The target is a TfoX/Sxy family protein from a Candidatus Methanofastidiosa archaeon.

Target sequence: MSWNKSPPELIELFADLNEPFECERKKMFGYPVCYVNGNMFTGLYEDKIIIRLSNEEKEEALSKKELFGPFESMGKTMKQYVTIIDPLTKERSFIASWLNKSFEYTKSLPPKEKKKG

Starting minibinder sequence: NEEEEEEGEGETEEQKHVREVKIFLRHRLLHIFIDGEEIEEKLDKVVELIKKNKNKLDKKAVLDVFEEAENSVPDADKEPVKKALKKLDKILQ

Modelled complex:
Amino acid sequence: MSWNKSPPELIELFADLNEPFECERKKMFGYPVCYVNGNMFTGLYEDKIIIRLSNEEKEEALSKKELFGPFESMGKTMKQYVTIIDPLTKERSFIASWLNKSFEYTKSLPPKEKKKG
Amino acid sequence: NEEEEEEGEGETEEQKHVREVKIFLRHRLLHIFIDGEEIEEKLDKVVELIKKNKNKLDKKAVLDVFEEAENSVPDADKEPVKKALKKLDKILQ
Repeated sequence: MSWNKSPPELIELFADLNEPFECERKKMFGYPVCYVNGNMFTGLYEDKIIIRLSNEEKEEALSKKELFGPFESMGKTMKQYVTIIDPLTKERSFIASWLNKSFEYTKSLPPKEKKKG
Repeated sequence: NEEEEEEGEGETEEQKHVREVKIFLRHRLLHIFIDGEEIEEKLDKVVELIKKNKNKLDKKAVLDVFEEAENSVPDADKEPVKKALKKLDKILQ
């Protein structure tokens, strides 16, 4: 069992590409993650970018096996997410387009309830 | 004493145990928070797993991971983590 850090170059790319989004930026056990209305839409896991997508968009992404894979961790598949494979080798505009799809989908979900008074 | 080839860091068995407990728990919590649904119920299952194995788990390692999680999640998710920490404080005395 191992815990693999994201490459520094990927952390920089991820931060740059997520800059335009109005989102909460946090680190979960060292991995950068981004939330919109309390719902995570994207983050890093090891050397991959994870993105939350609708079922329709997830099916489209996974049909492109050279570009996307399922999000699997310790033998479990995180059903609402896909991974962008080898993101440092992809066009920035490609990643940005899919980050925007993820942001818009996740923004459309019911917001997490804020603390009540 | 057994002689062995030591390459790299001389991690003790206790240090290795602490590292492995933290890695295990980080993955379990990561799955919960990335999924984002039924967080309190899922955290309770992790607490029960810890309770069943408390004699095998380093107390500080367990509490450190849950405290790190509390600081990592949005405000809406902090309360379930605080509840789990209270339960763990009682279990791991």

Every structure and outcome here comes from computational prediction, and none from measurement.

The first mutant carries F24Y; relative to the starting design, predicted binding is essentially unchanged. Binder Phe24, in helix 1, rests against target Met1. Tyrosine keeps the aromatic ring and that contact, and also reaches target Met74, while binder Leu30 picks up target Trp3. These additions bring no clear benefit, and the starting design remains the incumbent.

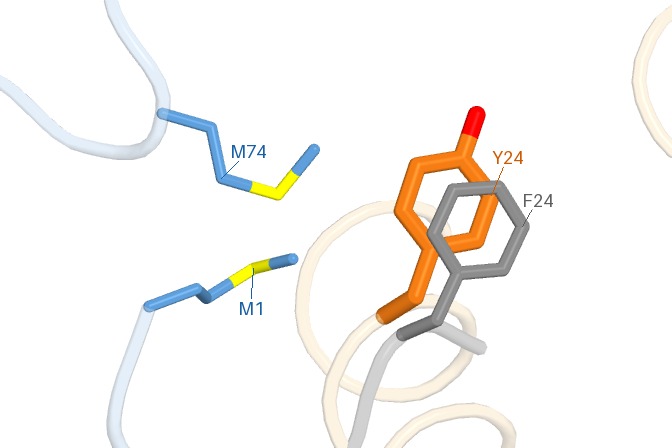
F24Y beside target Met1 and Met74, with the old side chain in gray, the new one in orange and target residues in blue. The close-ups each come from a single predicted structure, whose polar contacts are dashed; the discussion ignores those that don't recur across predictions.

After L30T, F33R and E37A, modelled binding deteriorates sharply. In helix 1, binder Leu30 lies against target Met28, Phe29 and Tyr45, whereas the smaller threonine retains only Tyr45. Binder Arg33 keeps phenylalanine's contact with target Met28 and adds Tyr35, but brings a charge to a hydrophobic patch. Loop position 37 has no lasting contact either way, and binder His31 loses a hydrogen bond to target Ser73. Poorer nonpolar coverage is a plausible cause, though no single change is isolated.

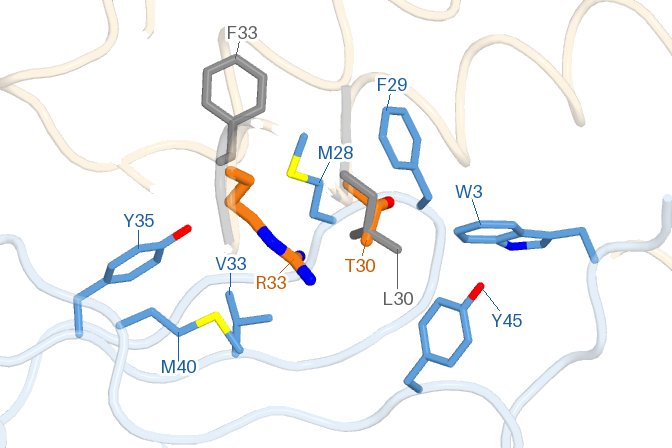
L30T and F33R among target Trp3, Met28, Phe29, Tyr35 and Tyr45.

P74W is flagged for a large predicted loss of affinity. Binder Pro74 sits in the loop between helices 3 and 4, against target Tyr35. The mutant cannot be placed reliably on the target, so its contacts are unknown. Tryptophan may be too bulky here, or the loop may need proline's rigidity.

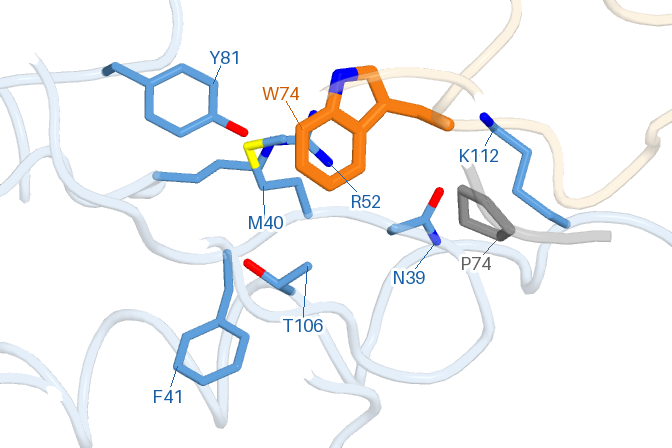
P74W superposed on the earlier pose, near target Asn39, Met40, Arg52 and Lys112.

For F24D, E68Y and A76L together, the computed verdict is a heavy loss. Binder Asp24 gives up target Met1, and Leu76, in helix 4, lacks alanine's contact with target Glu113. In helix 3, binder Tyr68 stays against target Phe29 and adds a hydrogen bond to its backbone. The binder shifts, however, separating its Val65 from Phe29 and breaking hydrogen bonds from its His31 and Ser72 to the target backbone. Any of the three changes could be responsible.

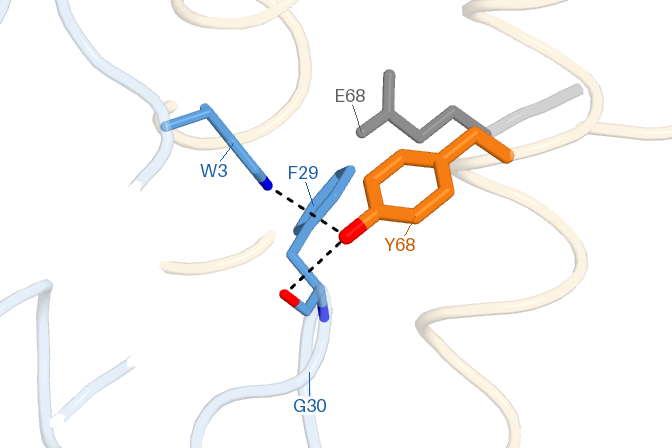
E68Y near target Trp3, Phe29 and Gly30, with the old binder superposed on the new pose.

The mutant with R26F, E68Q and A76L is predicted to bind far worse. In the incumbent, binder Arg26 in helix 1 lies along target Trp3 and Phe29, Glu68 meets Phe29, and Ala76 meets Glu113. No dependable pose emerges for the mutant, so contacts cannot explain the loss. A76L recurs from the previous mutant, which makes it suspect without establishing its role.

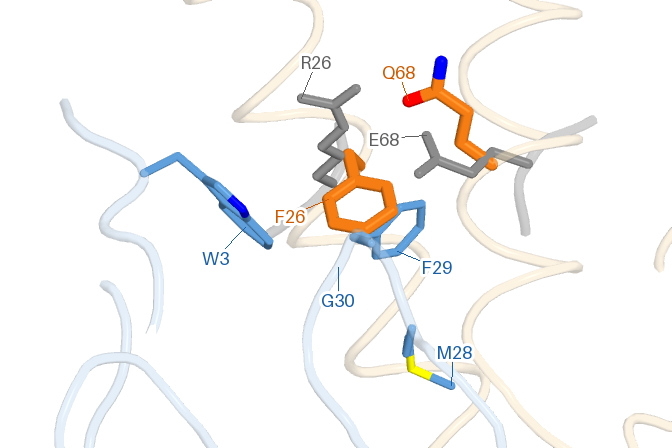
E68Q and R26F superposed on the earlier pose, near target Trp3, Met28 and Phe29.

With I34M, modelled binding moves neither up nor down. Binder Ile34, late in helix 1, nestles among target Met40, Phe71, Met78 and Tyr81. Methionine trades Met78 for Ile50 and preserves the hydrogen bonds from the binder backbone to target Arg52 and Tyr81. This pocket appears to accept either a branched or a flexible hydrophobic side chain. The incumbent keeps isoleucine.

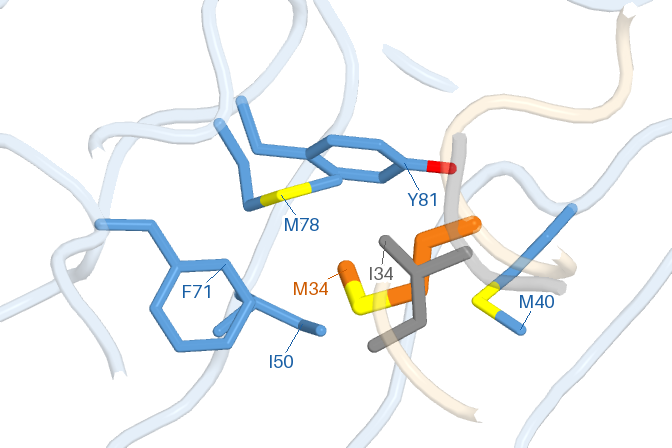
I34M among target Met40, Ile50, Phe71, Met78 and Tyr81.

The next mutant combines E2F, R26K and S72A; relative to the incumbent, predicted binding improves. Binder position 2, in the N-terminal loop, has no persistent target contact before or after. Binder Lys26 lies along target Trp3 and Phe29 as arginine did, consistent with a long cationic side chain suiting aromatic rings. In helix 3, binder Ala72 loses serine's hydrogen bond to the backbone of target Lys27 but stays against Met28, and its own backbone now bonds to target Tyr35. A methyl group may suit this nonpolar spot, although the gain belongs to the set. All three changes carry forward.

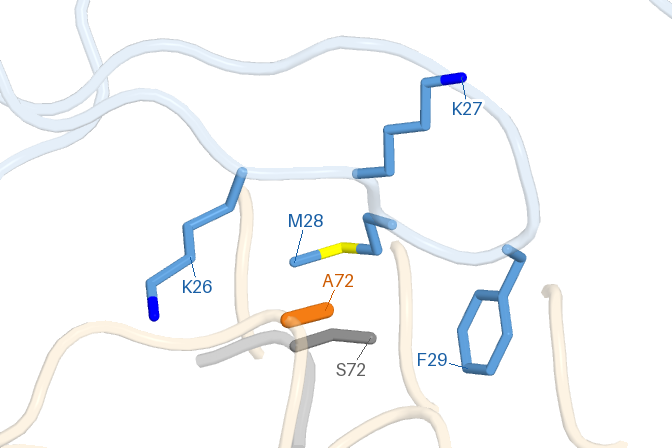
S72A beside target Lys26, Lys27, Met28 and Phe29.

After F33I, modelled binding improves. Binder Phe33 touches target Met28, while isoleucine reaches both Met28 and Phe29. One helical turn away, binder Leu30 gains contact with target Trp3, Phe29 and Tyr31. In exchange, hydrogen bonds from binder His27 to target Tyr45 and from the Ile34 backbone to target Arg52 disappear, as does the contact of binder His31 with target Met78. The compact side chain may let helix 1 settle more closely against the hydrophobic surface. This mutant becomes the incumbent.

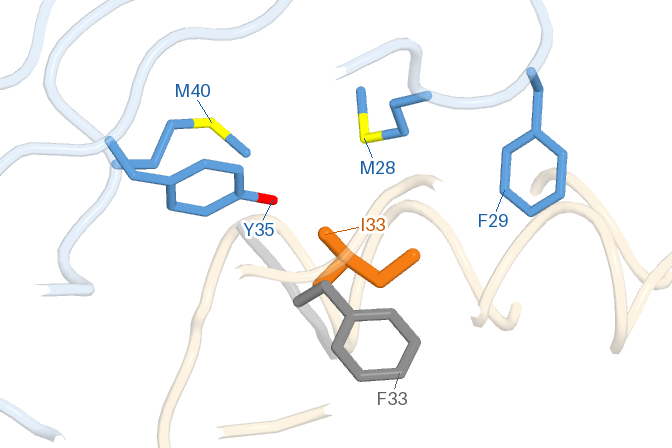
F33I beside target Met28, Phe29, Tyr35 and Met40.

K51R, E68Q and N71E are flagged as probably neutral for predicted affinity. Binder position 51, in helix 2, stays clear of the target, and position 71, in helix 3, only grazes target Lys26 and Lys27 with either side chain. Binder Gln68 keeps the contact with target Phe29, suggesting that glutamate's charge is dispensable there. None of these changes is kept.

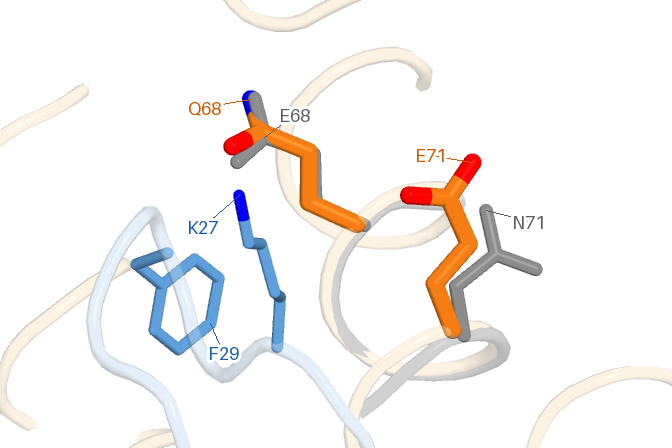
E68Q and N71E near target Lys27 and Phe29.

For H27Y, G36E and D77E, the computed verdict is neutral. In helix 1, binder Tyr27 keeps histidine's contacts with target Trp3 and Met74, adding Met1 and a hydrogen bond to the Ser2 backbone. Binder Glu36, in a loop, exchanges glycine's backbone bond to target Lys112 for contact with Asn39, a bond to the Met40 backbone and a salt bridge with Arg52. In helix 4, binder Glu77 loses aspartate's salt bridge to Lys112, and binder Ile33 also leaves target Phe29. Gains and losses may cancel, and the incumbent stands.

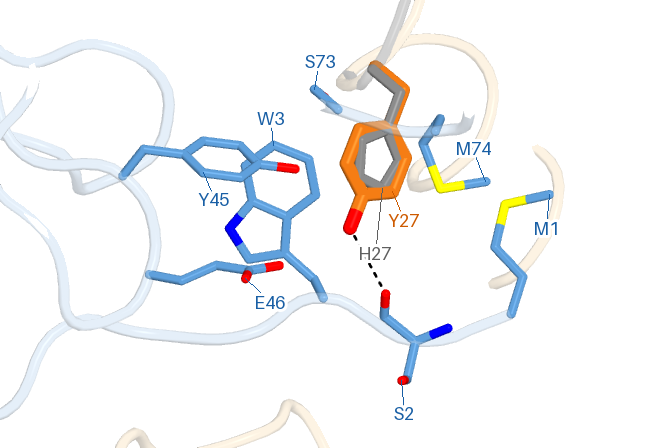
H27Y among target Met1, Ser2, Trp3, Tyr45 and Met74.

The F24Y mutant, now made on the current incumbent, is predicted to bind about equally well. Binder Tyr24 touches target Met1 just as phenylalanine does, this time without reaching Met74. The hydroxyl appears to add little in either background, and Phe24 stays.

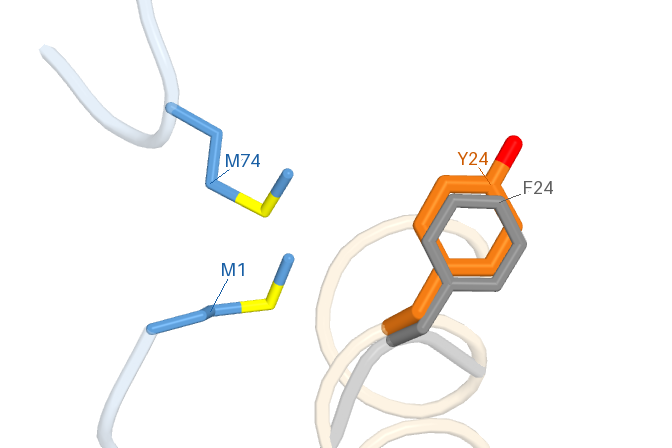
F24Y beside target Met1 and Met74.

With P74N, modelled binding moves steeply downward. Binder Pro74 now rests against target Tyr35 and Gly38, and asparagine retains only Tyr35. The pose shifts: binder Asp75 loses its backbone hydrogen bond to target Glu24 and its salt bridge to target Lys26, and binder Leu30 parts from target Tyr31. Since a small replacement fares badly as well as a large one, the likelier inference is that proline's ring holds the loop in shape.

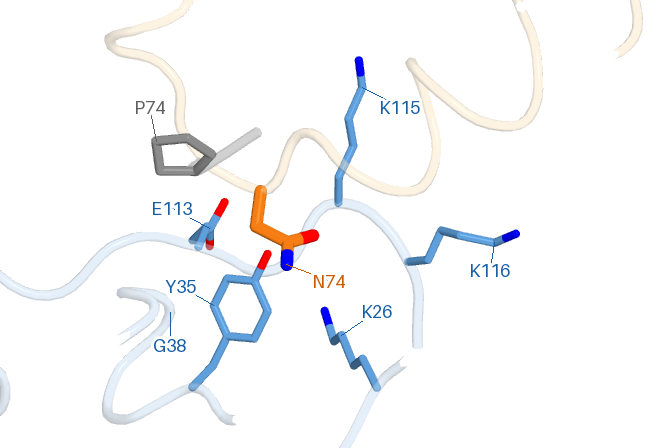
P74N near target Lys26, Tyr35 and Gly38, with the old binder superposed on the new pose.

Another mutant combines F2P, E38N and D64E; predicted binding stays level with the incumbent. Binder loop positions 2 and 38 and helix 3 position 64 form no stable target contacts before or after. This suggests that Phe2 contributed little to the earlier three-change gain. The incumbent is retained.

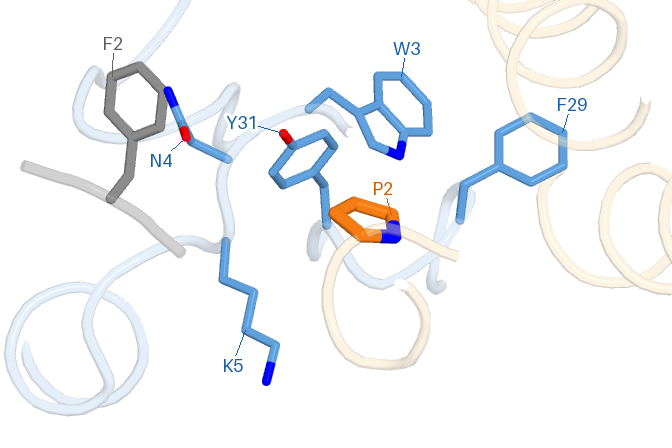
F2P with target Trp3, Asn4, Lys5, Phe29 and Tyr31, the old binder superposed on the new pose.

After E4L, P74K and D75F, modelled binding deteriorates greatly. Binder loop position 4 is free of lasting contacts with either residue. Binder Lys74 still meets target Tyr35 and Gly38, but puts its positive charge near target Lys112. Binder Phe75, at the start of helix 4, touches target Lys116 and forfeits aspartate's links to target Glu24 and Lys26. Binder Leu30 also loses target Phe29 and Tyr31. The result fits a need for Pro74, although repulsion and the missing salt bridge may contribute.

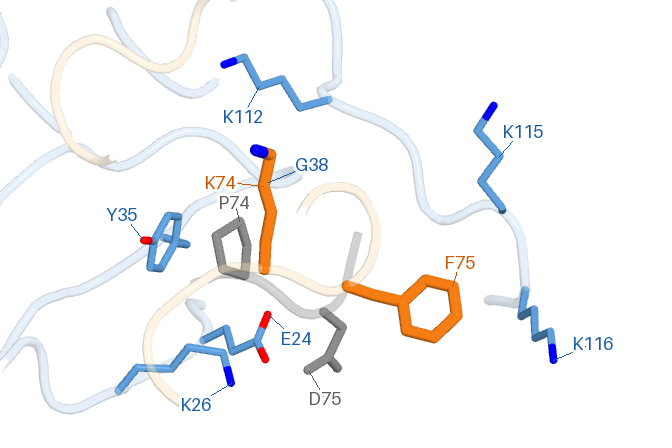
P74K and D75F among target Glu24, Lys26, Tyr35, Gly38, Lys112 and Lys116.

E4N, I23V and E68Q are flagged as making little difference to predicted affinity. In helix 1, binder Ile23 covers target Met1, Ser2 and Trp3; the shorter valine lets go of Trp3, which other binder residues also cover in the incumbent. Binder position 4 still lacks a regular partner, and Gln68 again keeps target Phe29. The changes are not adopted.

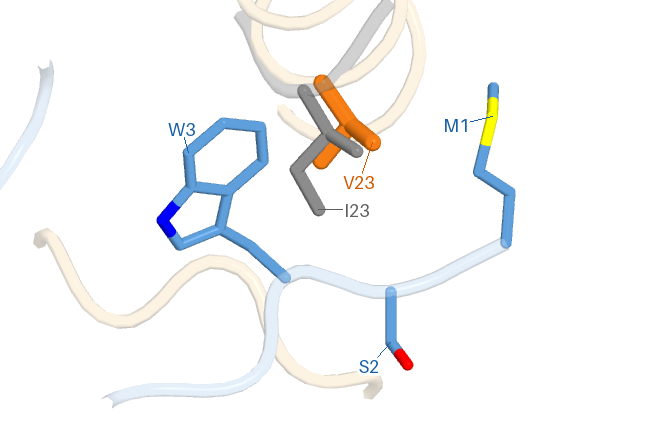
I23V beside target Met1, Ser2 and Trp3.

For L30M, the computed verdict is neutral. Binder Leu30 contacts target Trp3, Met28, Phe29, Tyr31 and Tyr45, and methionine keeps all but Phe29 and Tyr31. Binder Ile33 also loses Phe29, while His31 regains target Met78. A sizeable nonpolar side chain here seems to matter more than any individual contact. Leucine stays.

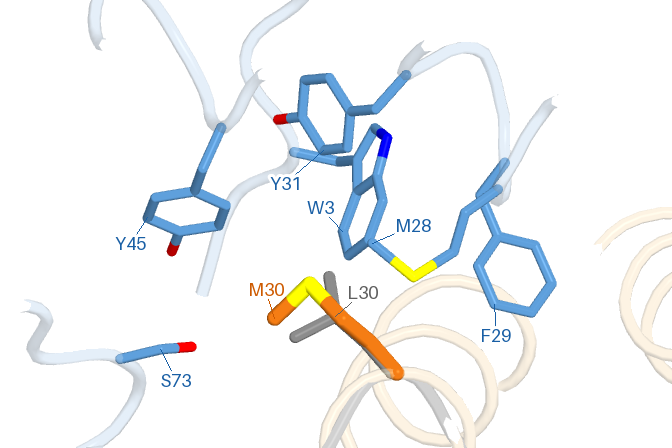
L30M among target Trp3, Met28, Phe29, Tyr31 and Tyr45.

The G8K mutant is predicted to bind about as well as the incumbent. Position 8 lies in the binder's N-terminal loop, where neither glycine nor lysine engages the target, so the added charge has no evident target partner. The change is dropped.

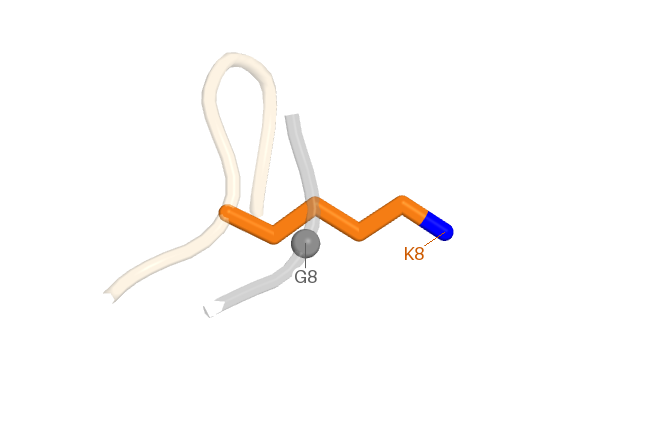
G8K, with no target residue near enough to be drawn.

The best design overall carries E2F, R26K, S72A and F33I. Its interface is modelled with confidence, and it is predicted to bind far better than the starting design.

Final minibinder sequence: NFEEEEEGEGETEEQKHVREVKIFLKHRLLHIIIDGEEIEEKLDKVVELIKKNKNKLDKKAVLDVFEEAENAVPDADKEPVKKALKKLDKILQ

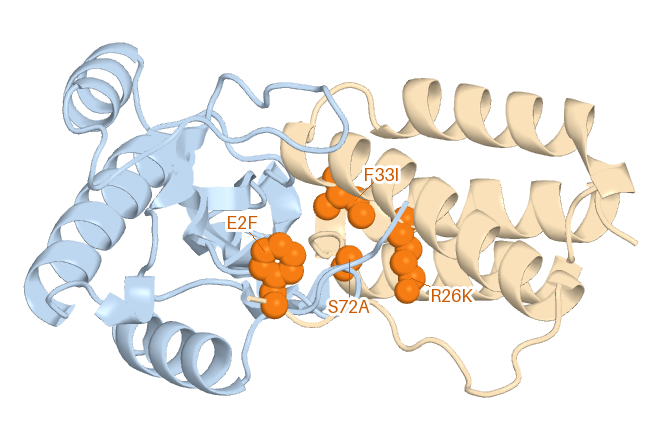
The whole final complex, with the target in pale blue, the binder in pale orange and side chains that differ from the start as orange spheres.

The predictions favor a binder whose first helix covers the target's hydrophobic surface. They favor leucine or methionine at binder position 30, facing target Trp3, Met28 and Tyr45; isoleucine over phenylalanine at 33, beside Met28 and Phe29; and isoleucine or methionine at 34, among Met40, Phe71 and Tyr81. Binder His31 supplies hydrogen bonds to target Ser73. At the target's N-terminus, binder position 23 accepts isoleucine or valine, and 24 accepts phenylalanine or tyrosine. Binder Lys26 and Ala72 are favored as part of a set, with their separate contributions unresolved.

The clearest predicted requirement is binder Pro74 against target Tyr35, since every mutant replacing it fares far worse. Nearby, binder Asp75 and Asp77 pair with target Lys26 and Lys112, though the latter bridge can be lost in a mutant that forms another. Beyond replacing Pro74, the predictions caution against polar residues at binder positions 24, 30 and 33 when they are small or charged, aromatics at 26, 68 and 75, and leucine at 76, all of which appear only in combined changes. Substitutions away from the interface show no predicted benefit of their own.